The target is the SseB protein N-terminal domain-containing protein from Actinomycetes, possibly only one domain of it. Its site brings together a loop near the N-terminus, a short helix and several strands.

Target sequence: MTTPADPTDPTAPRGDKPIPPVLYLPVRPGSTEEAPEVEMRRLADGRVALMVYTALDRLVGCCGPHQPWVLYRTDQLGELDRASPYDVVALDQPLPRELWHQATQGAGQS

The binder is a nanobody (VHH) that starts as: QVQLVESGGGLVQAGGSLRLSCAASGRTSSIYDIAWFRRAPGKEREFVAAISWSSGSTYYTDSVKGRFTISRDHAKNTVSLQMNSLRPEDTAVYYCAALVYTDNPGLFKFSWGQGTRVTVSA

Modelled complex:
């Protein structure tokens, strides 16, 4: 198997399809559907990334099974940028495991 | 790094047709896809159609399927939106937007045009 197009690499560009009109966006744990707090990430180079996922299995694979999320229309990203500025959109990019959220119900809340 | 300019808007009667054009300039080899959005008076911006720059795969919102066709021309660095069977509810400012690769794989920026006005009279 040649390596230029590794289908198991979540960082590889998604084939020939345009970005879908609806995306899964990570939100901070504890935010509500009525007031979601989109969870952006600061990259090592200082840029703020909006994390977006094209499918739920992508979000789970990249962010873990306990990552809360919300659906956003792609046309809402401009308004989101005005409210919570971001520098880049990170499409289907994995988070390091140390950044994954843990199950809050099983973590023994104080 | 990528600039977008829309053209082709205007006044048309219901049932008529218009063809919008989105001309891209700058680092056009970095374009991932181009999409059309619209904002009607008093409404939020909504998605209309998108096309993959490399493959030509398309996607349409339900309300325009069968009436609108998005296409691309690599030689002219343009994307067109052919709008047929226009209705008064298609009246809006139409914007094109590009999702543009950065230097890092998987990281993108949006680039937006300024819009072109379409008015469909009854």
């Amino acid at each position: 198997m040649t390596t230029p197009a590794d289908p198991t690499d979540p960082t590889a560009p998604r084939g020939d399809k345009p970005i879908p009109p609806v995306l899964y966006l990570p939100v901070r744990p504890g935010s509500t559907e009525e007031a979601p707090e989109v969870e952006m990430r600061r990259l090592a180079d200082g840029r703020v990334a909006l994390m977006v996922y094209t499918a739920l299995d992508r979000l789970v694979g990249c962010c873990g099974p306990h990552q809360p999320w919300v659906l956003y229309r792609t046309d809402q990203l401009g308004e989101l940028d005005r409210a919570s500025p971001y520098d880049v959109v990170a499409l289907d990019q994995p988070l390091p495991r140390e950044l994954w959220h843990q199950a809050t119900q099983g973590a023994g809340q104080s | 790094q990528v600039q977008l300019v829309e053209s082709g808007g205007g006044l048309v009667q219901a049932g008529g047709s218009l063809r919008l054009s989105c001309a891209a300039s700058g680092r056009t080899s970095s374009i991932y896809d181009i999409a059309w959005f619209r904002r009607a008076p008093g409404k939020e911006r909504e998605f209309v159609a998108a096309i993959s720059w490399s493959s030509g795969s398309t996607y349409y919102t339900d309300s325009v399927k069968g009436r609108f066709t998005i296409s691309r021309d690599h030689a002219k660095n343009t994307v067109s939106l052919q709008m047929n069977s226009l209705r008064p509810e298609d009246t809006a400012v139409y914007y094109c937007a590009a999702l543009v690769y950065t230097d890092n794989p998987g990281l993108f920026k949006f680039s937006w045009g300024q819009g072109t006005r379409v008015t469909v009279s009854a």

Residues are numbered sequentially along each chain, not by an antibody scheme. All structures and effects on binding here are computed rather than measured.

At the start, the binder's CDR1 and CDR2 meet the target loop from Arg14 to Pro21. CDR3 pairs with the backbone of target strand residues Val89 and Leu91, and the framework rests against target Arg73, Thr74 and Asp75. Each mutant is built on the best design so far, the incumbent, and compared with it.

## Mutant 1: L99F

The predicted verdict on L99F is strongly stabilizing for binding. In CDR3, Leu99 touches target Ile19, whereas Phe99 reaches both Ile19 and Val89. The larger ring probably bridges the hydrophobic surfaces of the target's loop and strand. Nearby, binder Tyr32 gains target Ile19 and binder Leu107 gains target Leu43, while binder Phe110 gives up Val89. The edit is carried forward.

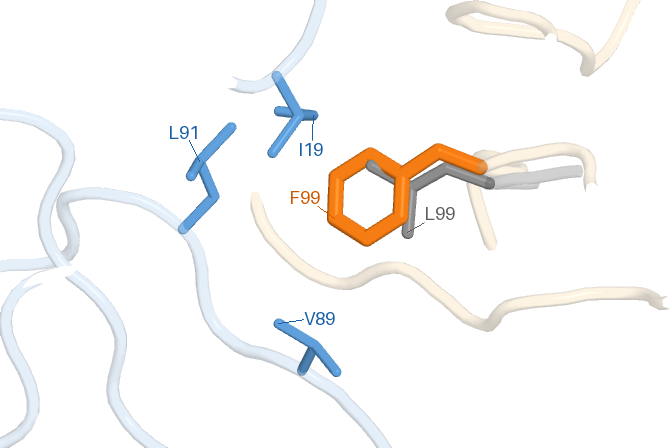
L99F with target Ile19, Val89 and Leu91; in close-ups the old side chain is gray, the new one orange and the target's residues blue. These views use one predicted model apiece and draw its polar contacts as dashes; the text goes by what most predictions agree on, which may be fewer bonds.

## Mutant 2: L107V

Against the incumbent, L107V is predicted to make a far poorer binder. Leu107 of CDR3 lies against target Leu43, Val88 and Ala90. Valine keeps the last two but misses Leu43, suggesting that reach matters as well as hydrophobicity. A backbone hydrogen bond from binder Arg45 to target Arg73 also disappears. Leucine stays.

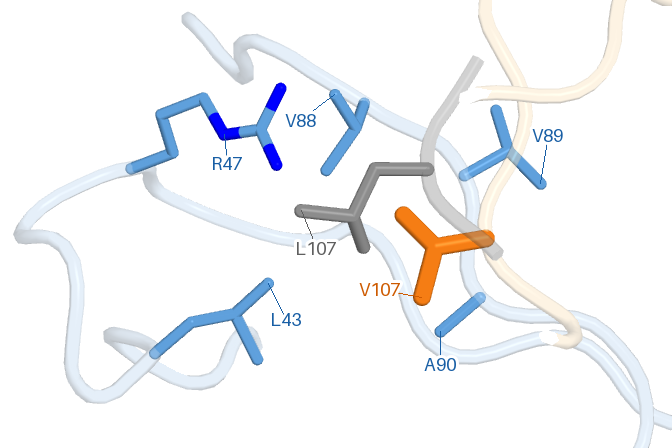
L107V with target Leu43, Val88 and Ala90.

## Mutant 3: G106I/F108Y

G106I/F108Y versus the incumbent comes out about equivalent in modelled binding. In CDR3, Gly106 makes a main-chain hydrogen bond with target Leu91, which Ile106 trades for contact with target Gln93. Tyr108, like Phe108, bonds to the backbone of target Val89 and rests on Leu91. The pair seems tolerated, though opposing effects could cancel, and neither edit is kept.

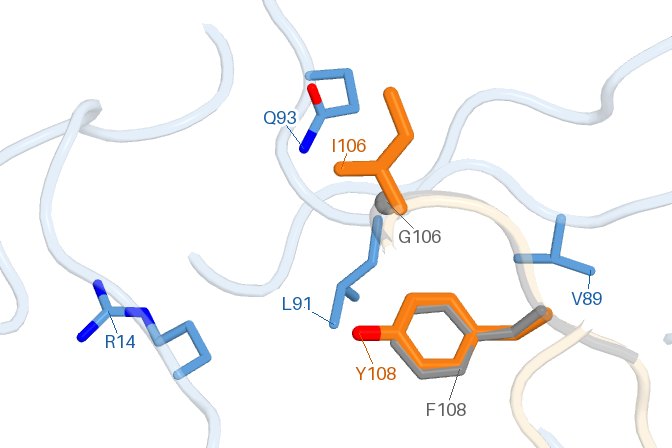
G106I/F108Y with target Val89, Leu91 and Gln93.

## Mutant 4: L107N

The expected consequence of L107N for complex formation is a large loss. The mutant cannot be placed reliably, so its contacts are unknown. Asparagine is close to leucine in size, but its polar amide presumably suits target Leu43, Val88 and Ala90 poorly. The incumbent stands.

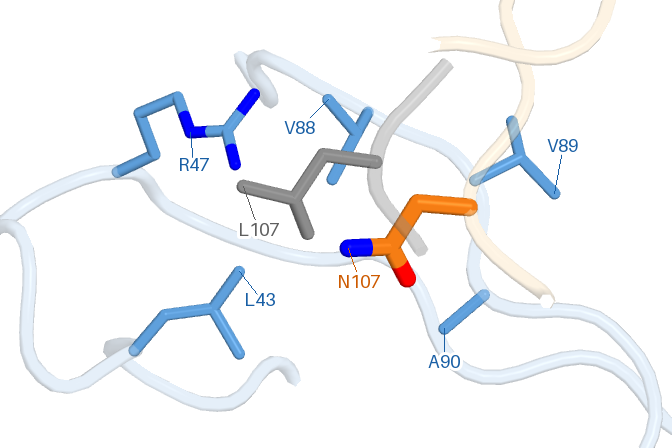
L107N with target Leu43, Val88 and Ala90.

## Mutant 5: F99K

F99K is computed to be strongly destabilizing for binding, and no dependable arrangement of the complex emerges. The likely cost is replacing the ring against target Ile19 and Val89 with a flexible, charged side chain that prefers water. Phe99 stays.

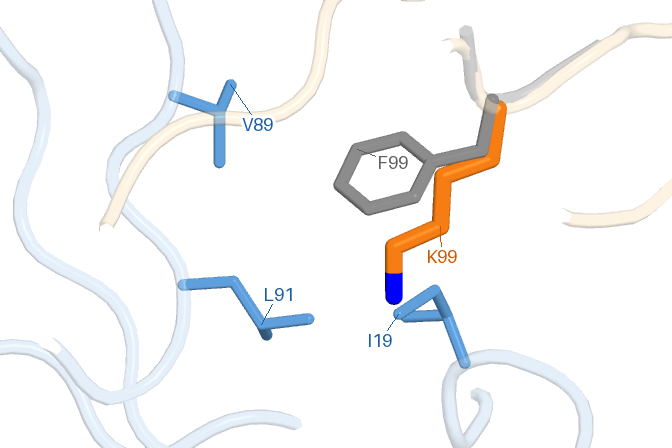
F99K laid onto the earlier design's pose, with target Ile19, Val89 and Leu91.

## Mutant 6: D33L/F99R

Against the incumbent, D33L/F99R is predicted to leave a much poorer binder. Asp33 of CDR1 ordinarily touches target Pro18 and hydrogen-bonds to the backbone of Ile19. A leucine side chain cannot make that bond, and arginine again brings charge to binder position 99. With the mutant's placement uncertain, either or both could be responsible. Both are dropped.

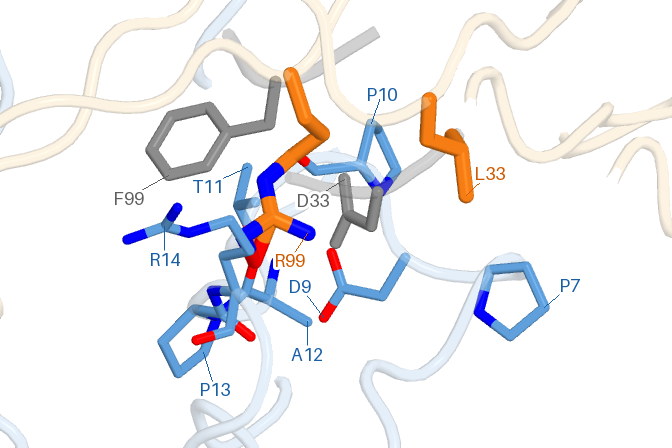
D33L/F99R with target Pro7 and Asp9 through Arg14.

## Mutant 7: D33I

D33I versus the incumbent is far weaker in predicted binding, with no trustworthy structure to inspect. Binder Phe99 is intact here, so replacing Asp33 can be costly by itself, plausibly because the hydrogen bond to target Ile19 is forfeited. Aspartate stays.

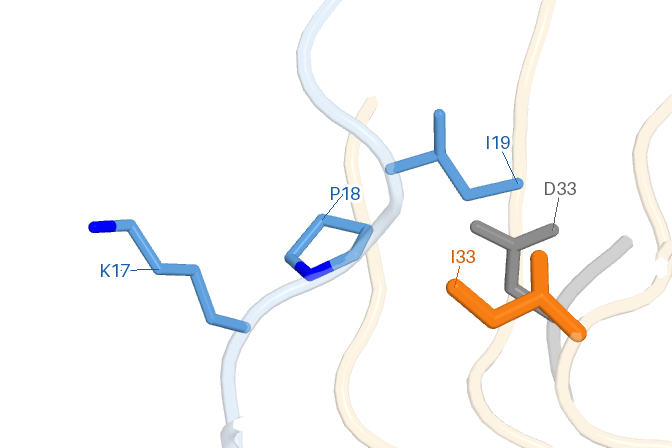
D33I with target Lys17, Pro18 and Ile19.

## Mutant 8: L107I/F108W

For complex formation, L107I/F108W brings a large predicted loss. The original residues sit where CDR3 runs along the target strand from Val88 to Leu91, and the new contacts cannot be assigned. Isoleucine's branching near the backbone or tryptophan's bulk might disturb this pairing, but the effects are not separated. Neither edit is kept.

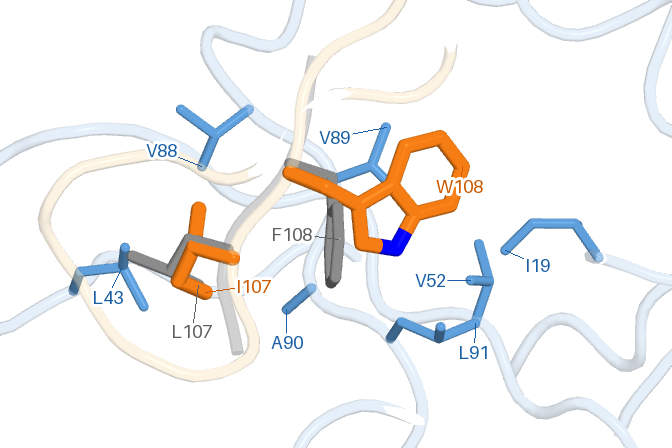
L107I/F108W with target Leu43 and Val88 through Leu91.

## Mutant 9: N104D

The computed verdict on N104D is stabilizing for binding. Asn104 of CDR3 hydrogen-bonds to target Arg47 in the starting design but has no consistent partner in the incumbent. Asp104, similar in shape but negatively charged, forms a salt bridge with Arg47.

Elsewhere, binder Phe110 shifts from target Thr74 to Val89, and binder Leu107 and Arg45 lose their links to target Leu43 and Arg73. Those last two losses also accompany L107V, so they may not fully explain that result. N104D joins L99F in the incumbent.

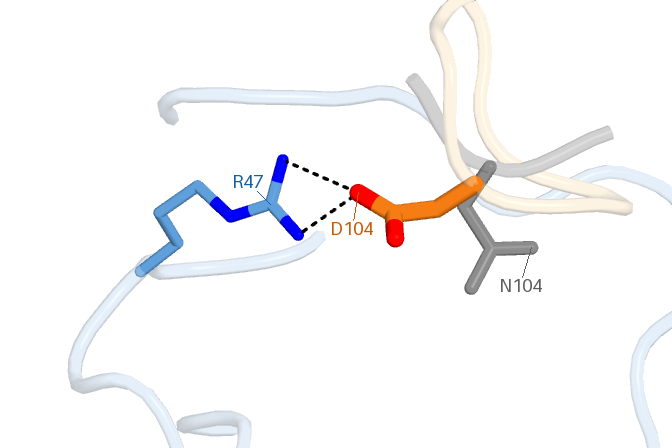
N104D with target Arg47.

## Mutant 10: Y32E

Against the incumbent, Y32E is expected to give a far poorer binder. Tyr32 of CDR1 hydrogen-bonds to the backbone of target Arg14 and Lys17 and lies across Arg14, Gly15, Pro18 and Ile19. Glu32 offers only a salt bridge to Arg14, and binder Ser52 and Ser54 lose their bonds to target Gly15. The charge pair apparently cannot replace such broad coverage of the loop. Tyrosine stays.

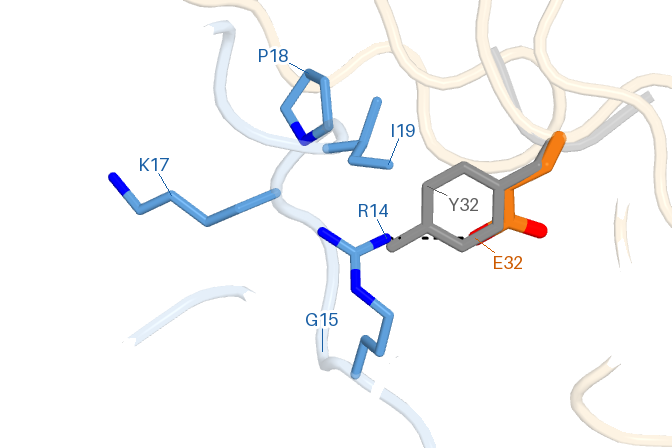
Y32E with target Arg14, Gly15, Lys17, Pro18 and Ile19.

## Mutant 11: F108I

F108I is modelled as binding far more weakly than the incumbent. Ile108 retains the main-chain bond to target Val89 and the contact with Leu91, and even adds packing against Val89, so its own contacts do not explain the result. Losses between binder Tyr32, Ser52 and Ser54 and the target loop may contribute, although other contacts are gained. Phe108 stays.

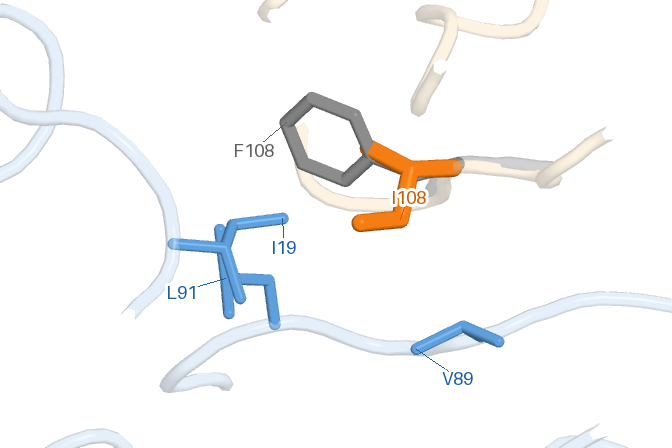
F108I with target Ile19, Val89 and Leu91.

## Mutant 12: S55H

S55H makes essentially no predicted difference to complex formation. Ser55 of CDR2 touches target Asp16 and hydrogen-bonds to its backbone. Histidine keeps the contact without the bond, suggesting that this bond is dispensable. The incumbent keeps serine.

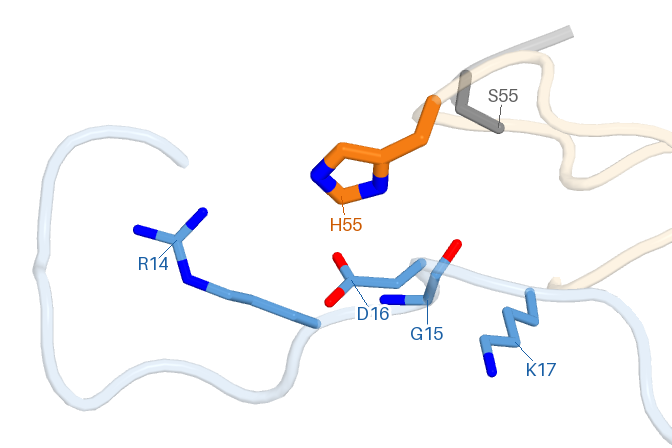
S55H with target Arg14 through Lys17.

## Mutant 13: A50Y

The prediction for A50Y is strongly destabilizing for binding. Ala50 of CDR2 sets its methyl group against target Pro18. There is probably no room for a tyrosine ring, though the mutant yields no reliable structure to confirm this. Alanine stays.

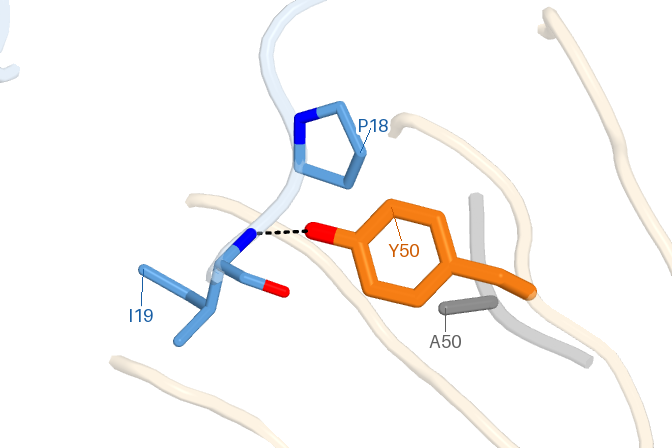
A50Y with target Pro18 and Ile19.

## Mutant 14: D33N/F108Y

Against the incumbent, D33N/F108Y is predicted to make a much poorer binder, whose position on the target is unresolved. Since F108Y is tolerated alongside G106I, suspicion falls on D33N, although it is not tested alone. A neutral amide may accept the hydrogen bond from target Ile19 less well than a carboxylate does. Both edits are dropped.

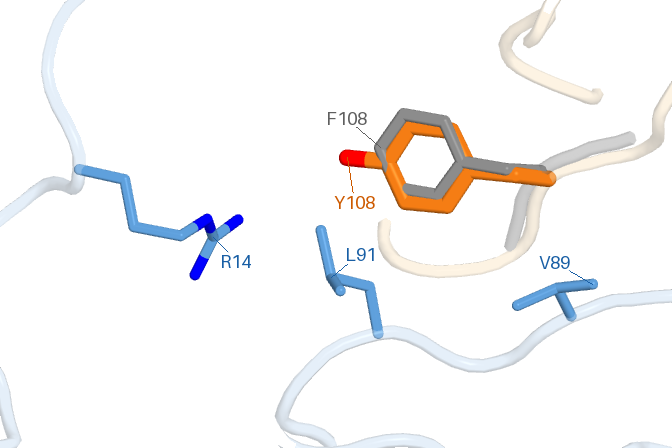
F108Y with target Arg14, Val89 and Leu91.

## Mutant 15: Y101N/T102V

Y101N/T102V versus the incumbent is stronger in predicted binding. In CDR3, Tyr101 only grazes target Gly15, and Asn101 has no lasting contact. Binder Thr102 brushes target Val88, while Val102 lightly meets both Val88 and Arg47.

Such marginal contacts explain little, and neither edit can be credited alone. CDR3 may settle differently: binder Phe99 gains target Leu91 and binder Phe110 returns from target Val89 to Thr74, while binder Tyr32 and Lys109 release target Pro18 and Val88. Both edits are carried forward.

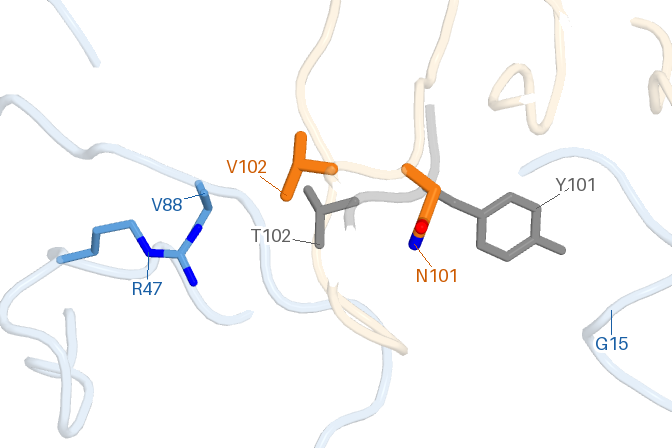
Y101N/T102V with target Gly15, Arg47 and Val88.

## Mutant 16: S52Y

The computed consequence of S52Y for complex formation is a large loss. Ser52 of CDR2 sits against target Lys17 and Pro18, and tyrosine adds Asp16. However, the hydrogen bonds of binder Tyr32 and Ser55 move from the backbone of target Arg14 and Asp16 to their side chains, and Tyr32 loses target Gly15. The added bulk probably displaces the loop. Serine stays.

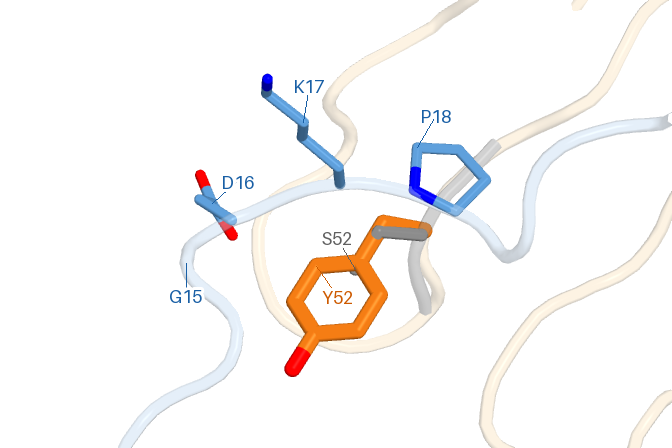
S52Y with target Gly15 through Pro18.

## What this target wants

The best design overall carries L99F/Y101N/T102V/N104D. It is predicted to bind far better than the starting design, through a confidently modelled interface.

Its sequence is: QVQLVESGGGLVQAGGSLRLSCAASGRTSSIYDIAWFRRAPGKEREFVAAISWSSGSTYYTDSVKGRFTISRDHAKNTVSLQMNSLRPEDTAVYYCAAFVNVDDPGLFKFSWGQGTRVTVSA

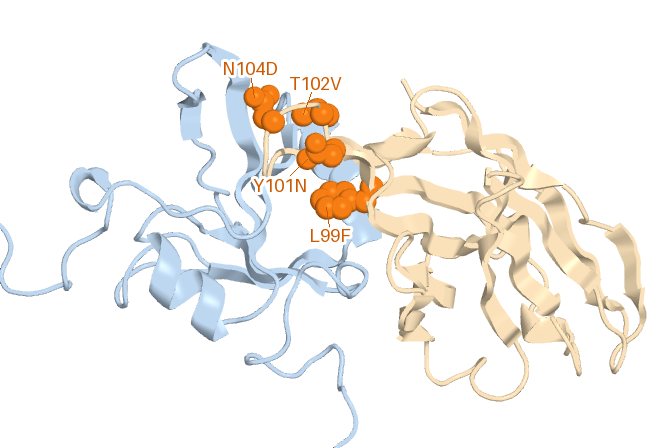
The whole final complex, with the target pale blue, the binder pale orange and the side chains that differ from the start as orange spheres.

Along the target strand, the predictions favor a CDR3 that combines backbone pairing with well-fitted hydrophobic side chains: Phe99 bridging target Ile19, Val89 and Leu91, Leu107 against target Leu43, Val88 and Ala90, and Phe108, or perhaps tyrosine, on target Leu91. They also favor Asp104 opposite target Arg47, and binder Asn101 and Val102 as a pair.

Along the target loop, they favor binder Tyr32 and Asp33, which both pack and hydrogen-bond to the backbone, with small residues at binder positions 50 and 52 beside target Pro18. Binder position 55 appears more forgiving.

The binder changes they disfavor are positive charge at 99, a shorter or polar side chain at 107, isoleucine at 108, bulky rings at 50 or 52, removal of the carboxylate at 33, and exchanging the broad contact of Tyr32 for a salt bridge.